The target is a putative Se/S carrier protein-like domain-containing protein from Spirochaetota, and the sequence used here may be only one domain of it. The site combines the face of a helix, an exposed strand and the neighbouring loops. The binder is a nanobody of 123 residues.

Target sequence: MNGELRTILTFQSTHHAIAAQDKLQYARIQFVVIPTPVEISSNCGIALSIASADAENARHMLMEPGTPKIDAILAEARILGGKLIVLLPSVDGE

Starting nanobody: QVQLVETGGGLVQAGGSLRLSCAASGSLDDFALVGWFRQAPGKEREFVATIFNIDGYTYYADSVKGRFTISRDNGKNMVYLQMHSLKPEDTAIYYCAAFRNGYSGSPDPTTYWGQGTQVTVSS

Folding the sequences together gives this model.
Amino acid sequence: MNGELRTILTFQSTHHAIAAQDKLQYARIQFVVIPTPVEISSNCGIALSIASADAENARHMLMEPGTPKIDAILAEARILGGKLIVLLPSVDGE
Amino acid sequence: QVQLVETGGGLVQAGGSLRLSCAASGSLDDFALVGWFRQAPGKEREFVATIFNIDGYTYYADSVKGRFTISRDNGKNMVYLQMHSLKPEDTAIYYCAAFRNGYSGSPDPTTYWGQGTQVTVSS
């Protein structure tokens, strides 16, 4: 959807990306599998795009106590003209 | 449900080439991407290359850029990894994997893996 605010989940490893997909599927959160945006440094070529309205629930699921934490970095993006535009990538300077 | 079967592994001398194939038991059209991953003894499985369904975008790990090429045959449910300039460090079990966009009421898994094919690069 044009203008839709997206949250991009990026990962340090393939194992975390797979685990995140399983958790999101279980929570019935829609996600789109995309290449890791070039603006975001990562050791994993797979990223997940979700609606930003789902970001709180997704974060909660990925960091749920009593399960292995999934180390994911969240970035905001917007769909403009069918293209994903990363808005404010931030690491360490948050 | 889809099954993935890798072939084309083997023993090759450093500097040599191999072509890996991944045959899917069904259509890959509904998958967002297909990719190759590898695992060397004692190491975690790592990303090698992916090809996205919608526009054929390809993405490579830095360690294989310029040496490996992923491609897809739309009519045959086949994905390939062409490997050139092989190094002993490329020795690993190579896995094909396919990924769906997630959600909906579907009970189907979003990730499917092959059994792997061994690539051994001798010096």

Residues are numbered sequentially along each chain, without an antibody numbering scheme, and every mutation is in the binder. At the start, the nanobody's CDR3 runs along target residues Gln25 to Val33, CDR1 touches target Val33, and CDR2 lies against target Pro35 and Gly45. The framework meets target Thr14, Ile18 and Ile46.

All structures and outcomes here are computed predictions, and none has been confirmed by experiment. Each variant is built on and compared with the working design, the best one found up to that point.

The first variant is N101I, in CDR3, and predicted binding is greatly reduced. Binder Asn101 rests on target Val32 and hydrogen bonds to the backbone of Val33, whereas with isoleucine the model cannot place the nanobody reliably. An exposed strand offers polar backbone groups even where its side chains are greasy, and isoleucine's side chain cannot pair with them, which may explain the loss. The starting nanobody remains the working design.

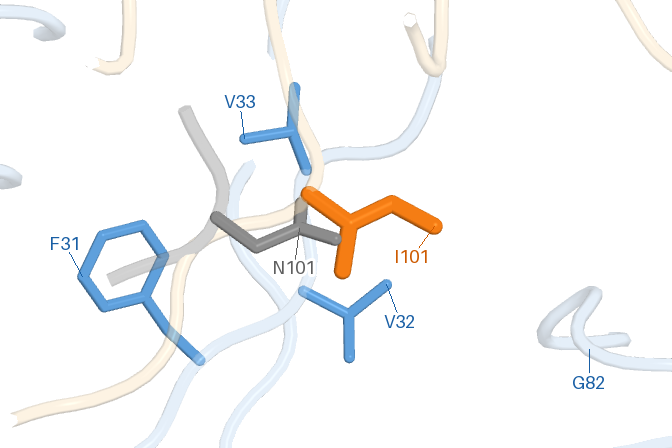
N101I beside target Phe31, Val32 and Val33, with the old side chain gray, the new one orange and the target's residues blue. Only one of the repeated predictions is pictured each time, with dashes for its possible hydrogen bonds; a bond that most other predictions lack is treated as absent in the text.

F99V with G102T, both in CDR3, gives a large predicted loss and is dropped. In the working design, Phe99 lies against target Gln21 and Ile46, and Gly102 makes a backbone-to-backbone hydrogen bond with target Phe31. No dependable pose emerges for the variant. Valine offers less hydrophobic surface, and threonine restricts the backbone more than glycine, so either could be responsible.

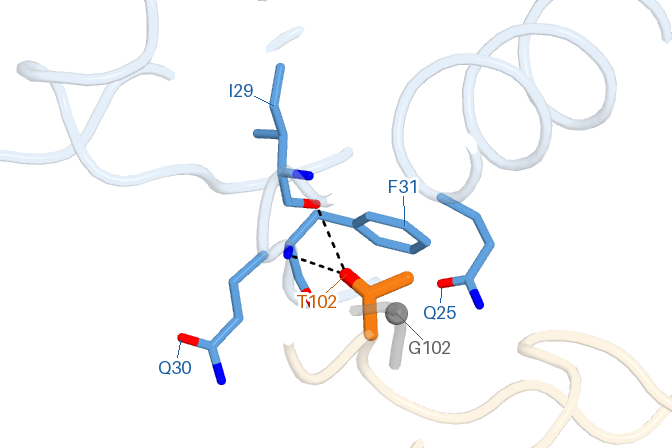
G102T with target Gln25, Ile29, Gln30 and Phe31.

Combining Y59R in CDR2 with Y103G and S104Y in CDR3 improves predicted binding. Where binder Tyr59 rested on target Gly45, arginine lies against target Thr36 and hydrogen bonds to its backbone, a natural role for a long hydrogen bond donor. Binder Gly103 gives up the tyrosine's packing on target Arg28, Ile29 and Gln30 but keeps the backbone bond to Gln25. Binder Tyr104 covers target Gln30, whereas the serine had no lasting contact. Elsewhere, binder Phe99 trades target Gln21 for Val33, and binder Asp108 gains a backbone bond to target Gln25. The credit cannot be divided, and all three mutations enter the working design.

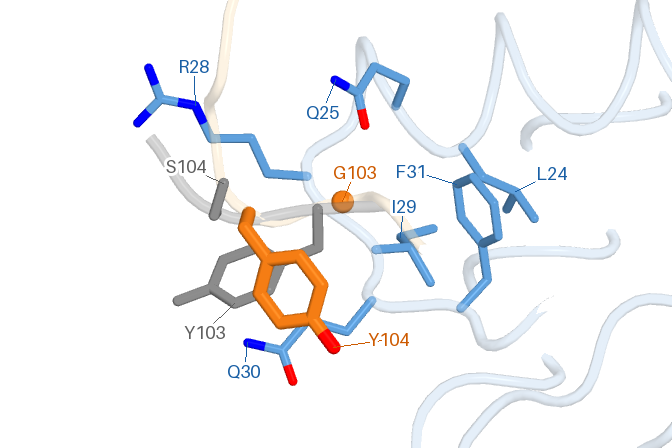
Y103G and S104Y with target Gln25, Arg28, Ile29 and Gln30.

With F52N, in CDR2, predicted affinity is higher. The phenylalanine touched target Ile34 and Pro35, and the asparagine touches only Pro35. Its neighbours gain, however: binder Leu33 reaches target Ile46, while binder Tyr57 and Arg59 hydrogen bond to the backbone of target Val38 and Pro37, respectively. The smaller side chain seems to let the surrounding surface settle closer. Asn52 is carried forward.

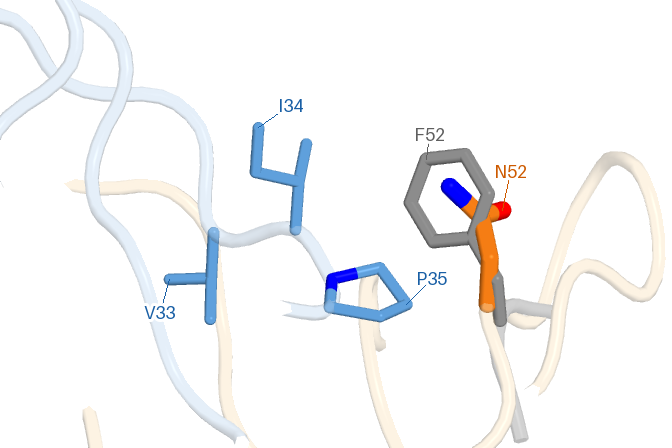
F52N with target Val33, Ile34 and Pro35.

Y57V, also in CDR2, leaves predicted binding essentially unchanged. Binder Tyr57 lies on target Pro35 and bonds to the backbone of Val38, while valine merely grazes Pro35. A visible contact evidently need not contribute much. The working design keeps its tyrosine.

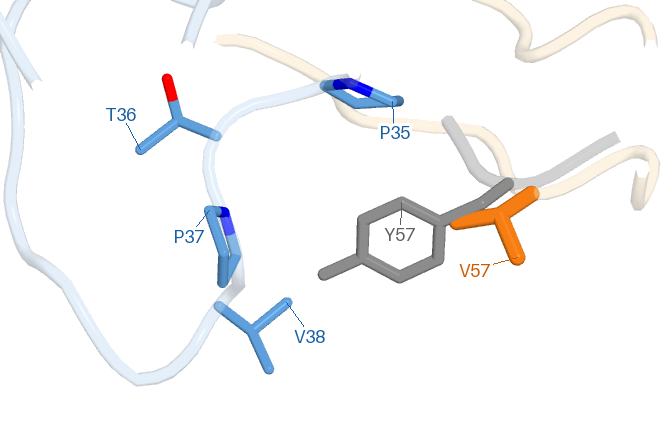
Y57V with target Pro35, Thr36, Pro37 and Val38.

A variant carrying T50F, Y57V and G103S is much less likely to bind, by the model, and is set aside. In CDR2, Thr50's hydrogen bond to the backbone of target Gly45 gives way to phenylalanine packing on Gly45 and Ile46. Binder Val57 has no steady partner, and Ser103 preserves the backbone bond to target Gln25. New contacts appear with target Pro35 and Arg28, but binder Leu33, Asn52 and Arg59 lose their packing on target Ile46, Pro35 and Thr36, respectively. Since Y57V alone is neutral, suspicion falls on the other mutations, especially the bulky ring at 50.

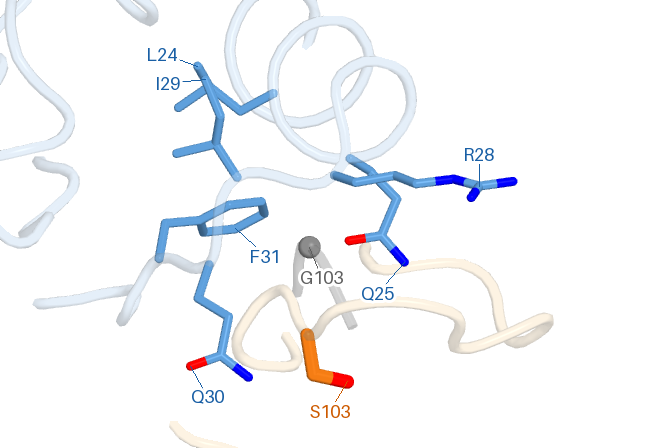
G103S with target Gln25, Arg28, Ile29 and Gln30.

The CDR3 mutations N101D, G105N and T110S sharply lower predicted affinity and are not kept. Binder Asp101 retains the asparagine's contacts with target Val32 and Val33, and Asn105 hydrogen bonds to target Arg28, which glycine only brushed. Binder Thr110 sat against target Gln25 and Phe31, but serine only skims Gln21 and Phe31. Binder Arg59 also loses its bond to target Pro37. Thinner packing or the cost of burying a charge at 101 could contribute, though neither is tested alone.

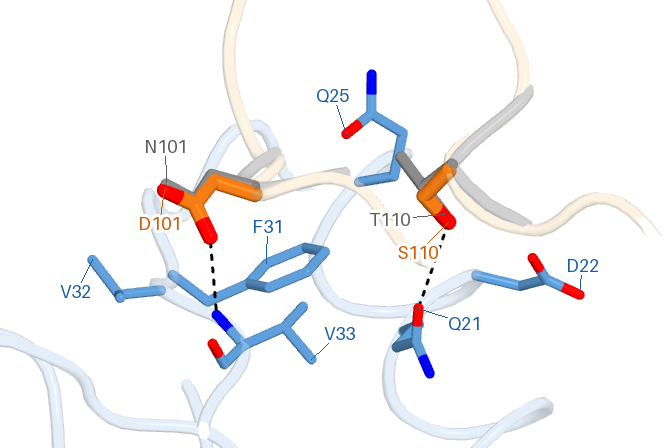
N101D and T110S with target Gln21, Gln25, Phe31, Val32 and Val33.

A32M, in CDR1, brings a predicted loss. Both alanine and methionine touch target Val33, so the longer side chain finds no new partner, and the contacts do not explain the result. Ala32 stays in the working design.

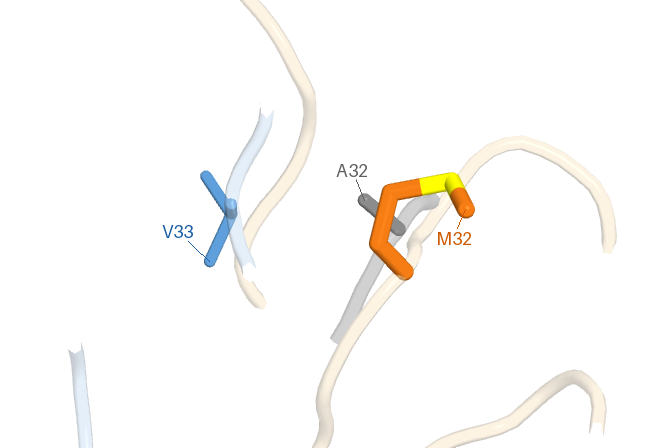
A32M beside target Val33.

With N101L, G105E and T111S in CDR3, predicted binding falls steeply, and the variant is discarded. The mutations affect binder Asn101 on target Val32 and Val33, Gly105 at the edge of target Arg28, and Thr111, which hydrogen bonds to target Gln21. The resulting pose is too uncertain to interpret. Leucine, like isoleucine, lacks the amide of Asn101, which is a plausible cause but not an isolated one.

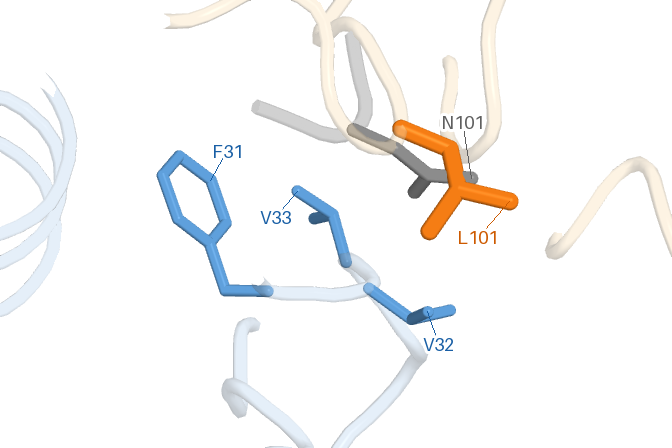
N101L with target Phe31, Val32 and Val33, the variant laid onto the earlier design's pose.

R59N, G102R and S106L together greatly reduce predicted binding and are also dropped. Beforehand, binder Arg59 bonds to the backbone of target Thr36 and Pro37, Gly102 pairs with target Phe31, and the backbone of Ser106 in CDR3 bonds to target Gln25. Afterwards the model settles on no arrangement. Asparagine may be too short to replace arginine, and the larger residues may crowd CDR3.

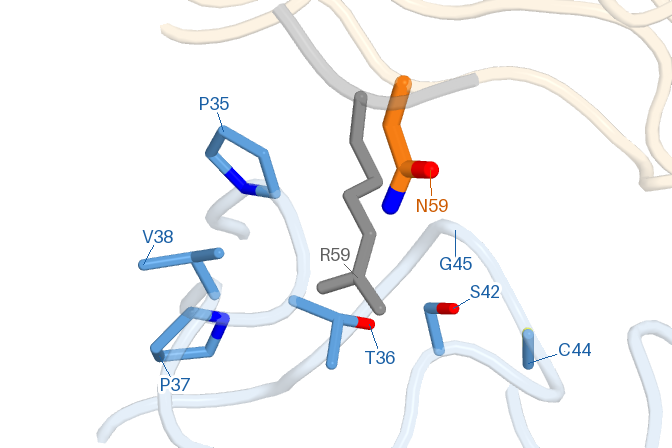
R59N with target Thr36, Pro37, Val38 and Ser42.

For T50H, predicted affinity is lower. Histidine keeps the threonine's bond to the backbone of target Gly45 and adds packing on Pro35. Yet binder Asn52 and Tyr57 both come off target Pro35, and binder Leu33 comes off target Ile46. The ring appears to gain its contact at its neighbours' expense, and Thr50 is retained.

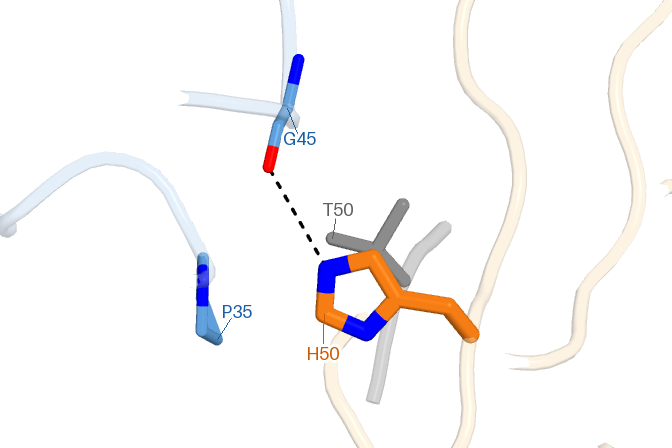
T50H with target Pro35 and Gly45.

The combination of Y57F, N101F and Y104N produces a large predicted loss, so the working design stands. It removes the hydroxyl of binder Tyr57 near target Val38, the amide of Asn101 at target Val33, and the ring of Tyr104 on target Gln30. No trustworthy pose remains. Position 57 tolerates valine, so the CDR3 mutations are the likelier causes.

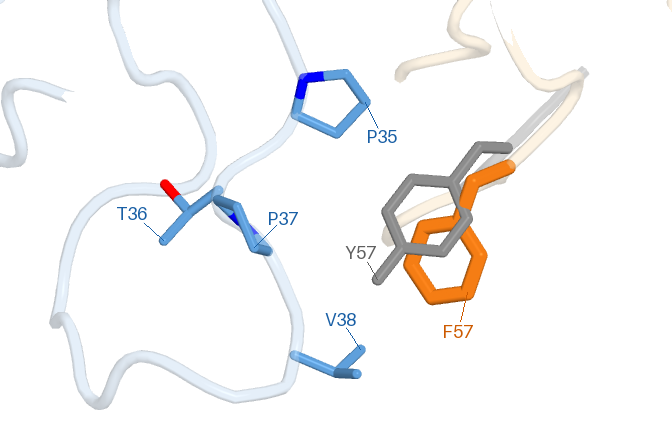
Y57F with target Pro35, Thr36, Pro37 and Val38.

G102W with S106Q makes the nanobody far less likely to bind, by the model, and neither is adopted. Tryptophan keeps the glycine's backbone bond with target Phe31 and spreads over Gln25 and Arg28 through Phe31, while binder Phe99 gains target Ile18. However, binder Gln106 only brushes target Gln25, to which the serine was bonded. Binder Gly103 and Thr110 lose their hold on that same glutamine, and binder Thr50 loses its bond to target Gly45. The added bulk probably disturbs the way CDR3 sits against the helix.

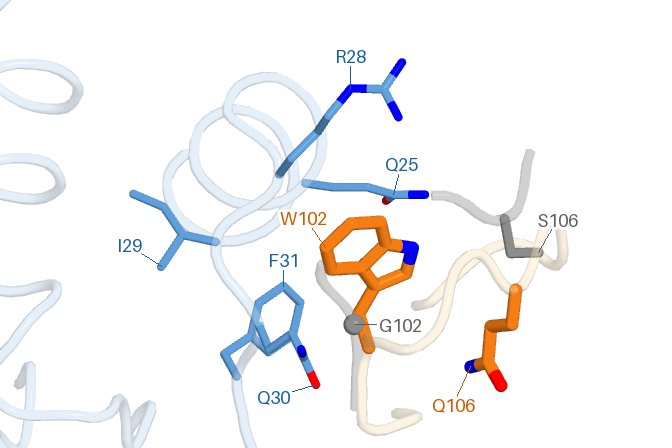
G102W and S106Q with target Gln25, Arg28, Ile29, Gln30 and Phe31.

T50Y strongly reduces predicted binding. Like histidine, tyrosine keeps the bond to the backbone of target Gly45 and reaches Pro35, and it also lies against Gly45. Binder Leu33 and Asn52 again lose target Ile46 and Pro35, and framework Phe47 leaves target Cys44. Every ring tried at 50 comes with lost packing nearby, which suggests room for only a small residue. Threonine stays.

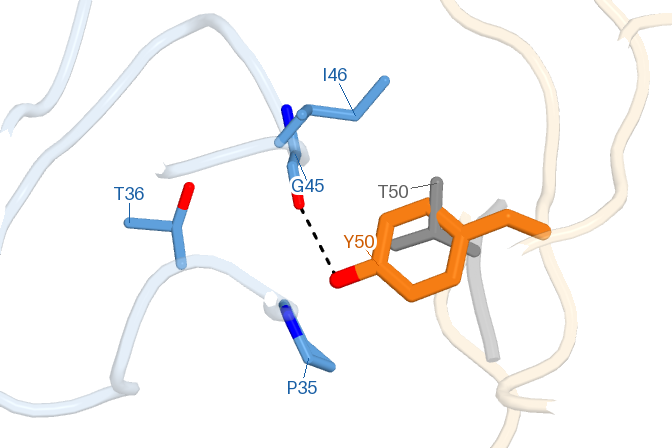
T50Y with target Pro35, Thr36, Gly45 and Ile46.

N52F and R59Y restore the starting residues at those positions, and predicted affinity drops. Binder Phe52 adds target Ile34 to its Pro35 contact, but Tyr59 returns to target Gly45, giving up arginine's backbone bonds to Thr36 and Pro37. The bonds from binder Thr50 to target Gly45 and from binder Tyr57 to target Val38 also disappear. This agrees with the earlier predicted gain from F52N, though it does not isolate position 59. Asn52 and Arg59 remain.

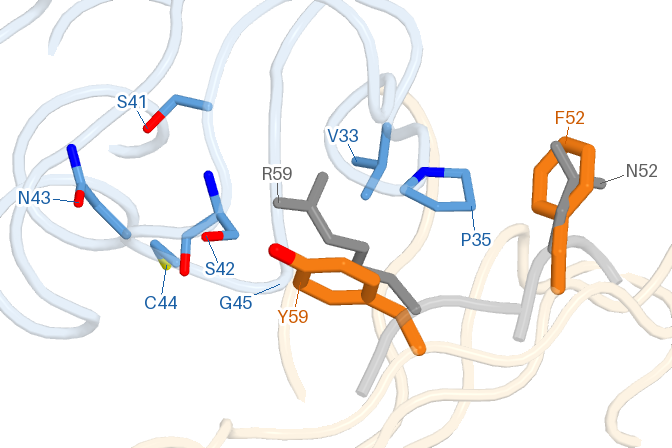
R59Y and N52F with target Val33, Pro35, Ser42, Cys44 and Gly45.

Y57I makes no appreciable difference to predicted binding. Like valine, isoleucine makes only glancing contact with target Pro35 and lacks the tyrosine's bond to Val38. Neither the ring nor its hydroxyl seems essential, and the working design is unchanged.

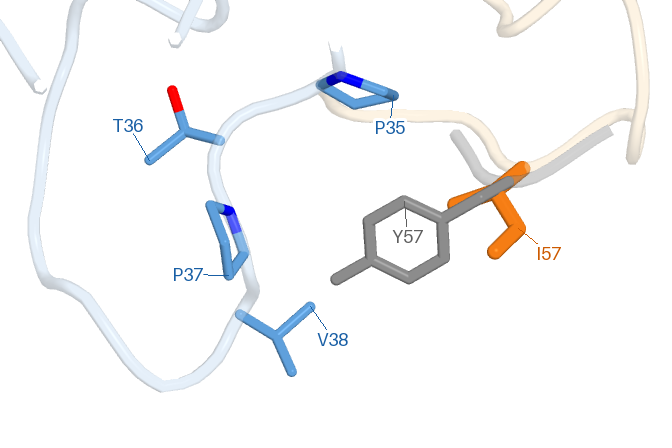
Y57I with target Pro35, Thr36, Pro37 and Val38.

I51T in CDR2 with G105D in CDR3 yields a predicted gain. Binder residue 51 scarcely touches target Pro35 before or after, while Asp105 packs against target Arg28, which glycine hardly reached. Binder Tyr57 gains target Pro37 and binder Arg59 bonds to the backbone of target Ser42, although binder Ser106 loses its bond to target Gln25. A negative charge beside arginine is an attractive explanation, but the mutations are not tested separately. Both join the working design.

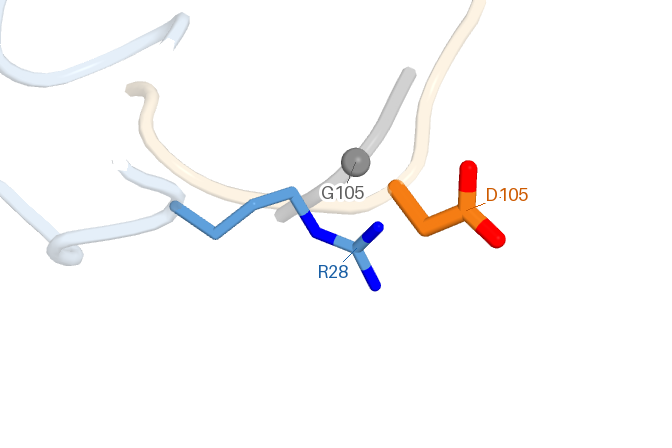
G105D beside target Arg28.

With L33Y in CDR1 and N101Y and G102I in CDR3, predicted affinity is much lower, and the variant is rejected. Binder Leu33 nestles among target Val33, Ile34, Pro35 and Ile46, while Asn101 and Gly102 bond to the backbone of target Val33 and Phe31. The variant has no credible pose. Enlarging all these residues may overfill the centre of the interface.

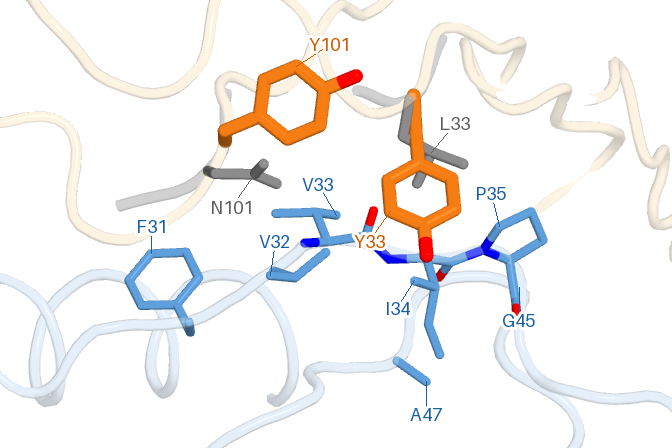
L33Y and N101Y with target Phe31, Val32, Val33, Ile34 and Pro35, the variant laid onto the earlier design's pose.

T111D, in CDR3, causes a large predicted loss. Threonine hydrogen bonds to target Gln21, but aspartate finds no stable partner, and the pose shifts. Binder Arg59, over in CDR2, loses its packing on target Val38 and its bonds to the backbone of Ile40 and Ser42. The threonine may therefore help to orient the whole nanobody, and it is kept.

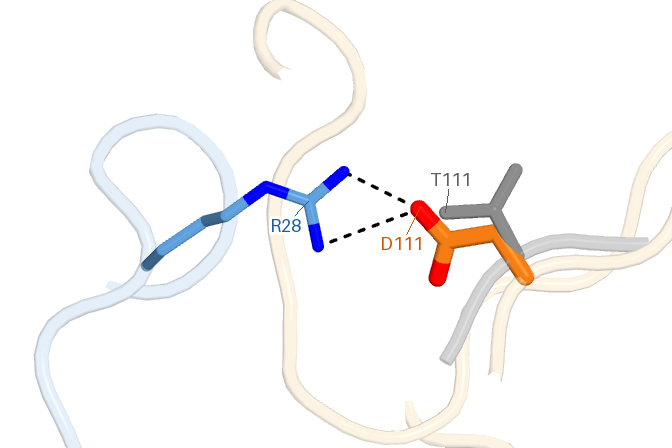
T111D with target Arg28, the old binder laid onto the new pose.

The best design overall carries I51T, F52N, Y59R, Y103G, S104Y and G105D. Its predicted binding is greatly improved over the start, and the model is moderately confident in its interface.

Final nanobody: QVQLVETGGGLVQAGGSLRLSCAASGSLDDFALVGWFRQAPGKEREFVATTNNIDGYTRYADSVKGRFTISRDNGKNMVYLQMHSLKPEDTAIYYCAAFRNGGYDSPDPTTYWGQGTQVTVSS

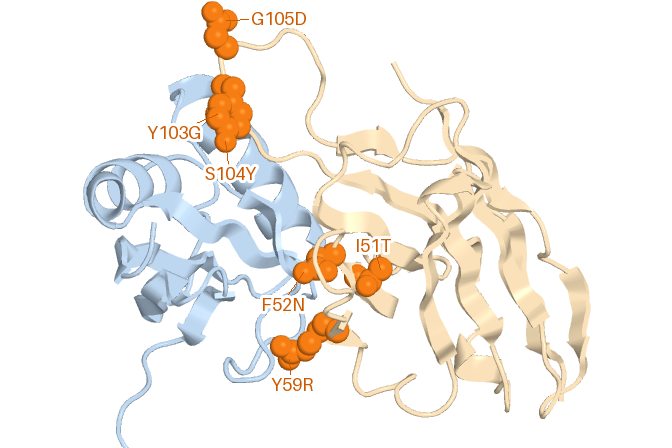
The final complex, with the target pale blue, the binder pale orange and the side chains that differ from the start as orange spheres.

The predictions favor a binder that pairs with this target's exposed backbone while covering its hydrophobic patch. Binder Leu33, Phe37, Phe99 and Trp113 supply nonpolar packing across target Thr14, Ile18, Val33, Pro35 and Ile46, although none is mutated alone. Along target Phe31 to Val33, the preference is for asparagine at binder position 101 and apparently glycine at 102, where replacements are tried only in combination. Against target Gln21 and Gln25, threonine suits binder position 111 and probably 110. Binder Gly103, Tyr104 and Asp105 fit the stretch from target Gln25 to Gln30, each supported only as part of a group.

In CDR2, the predictions favor compact polar residues at 50 and 52, facing target Gly45 and Pro35, together with an arginine at 59 that reaches the backbone of the target loop from Thr36 to Ser42. Position 57 is permissive, accepting tyrosine, valine or isoleucine. They argue against rings at 50, phenylalanine at 52, methionine at 32, hydrophobic residues at 101, bulk at 102 and aspartate at 111. On this surface, a larger side chain that gains contacts of its own often costs its neighbours theirs.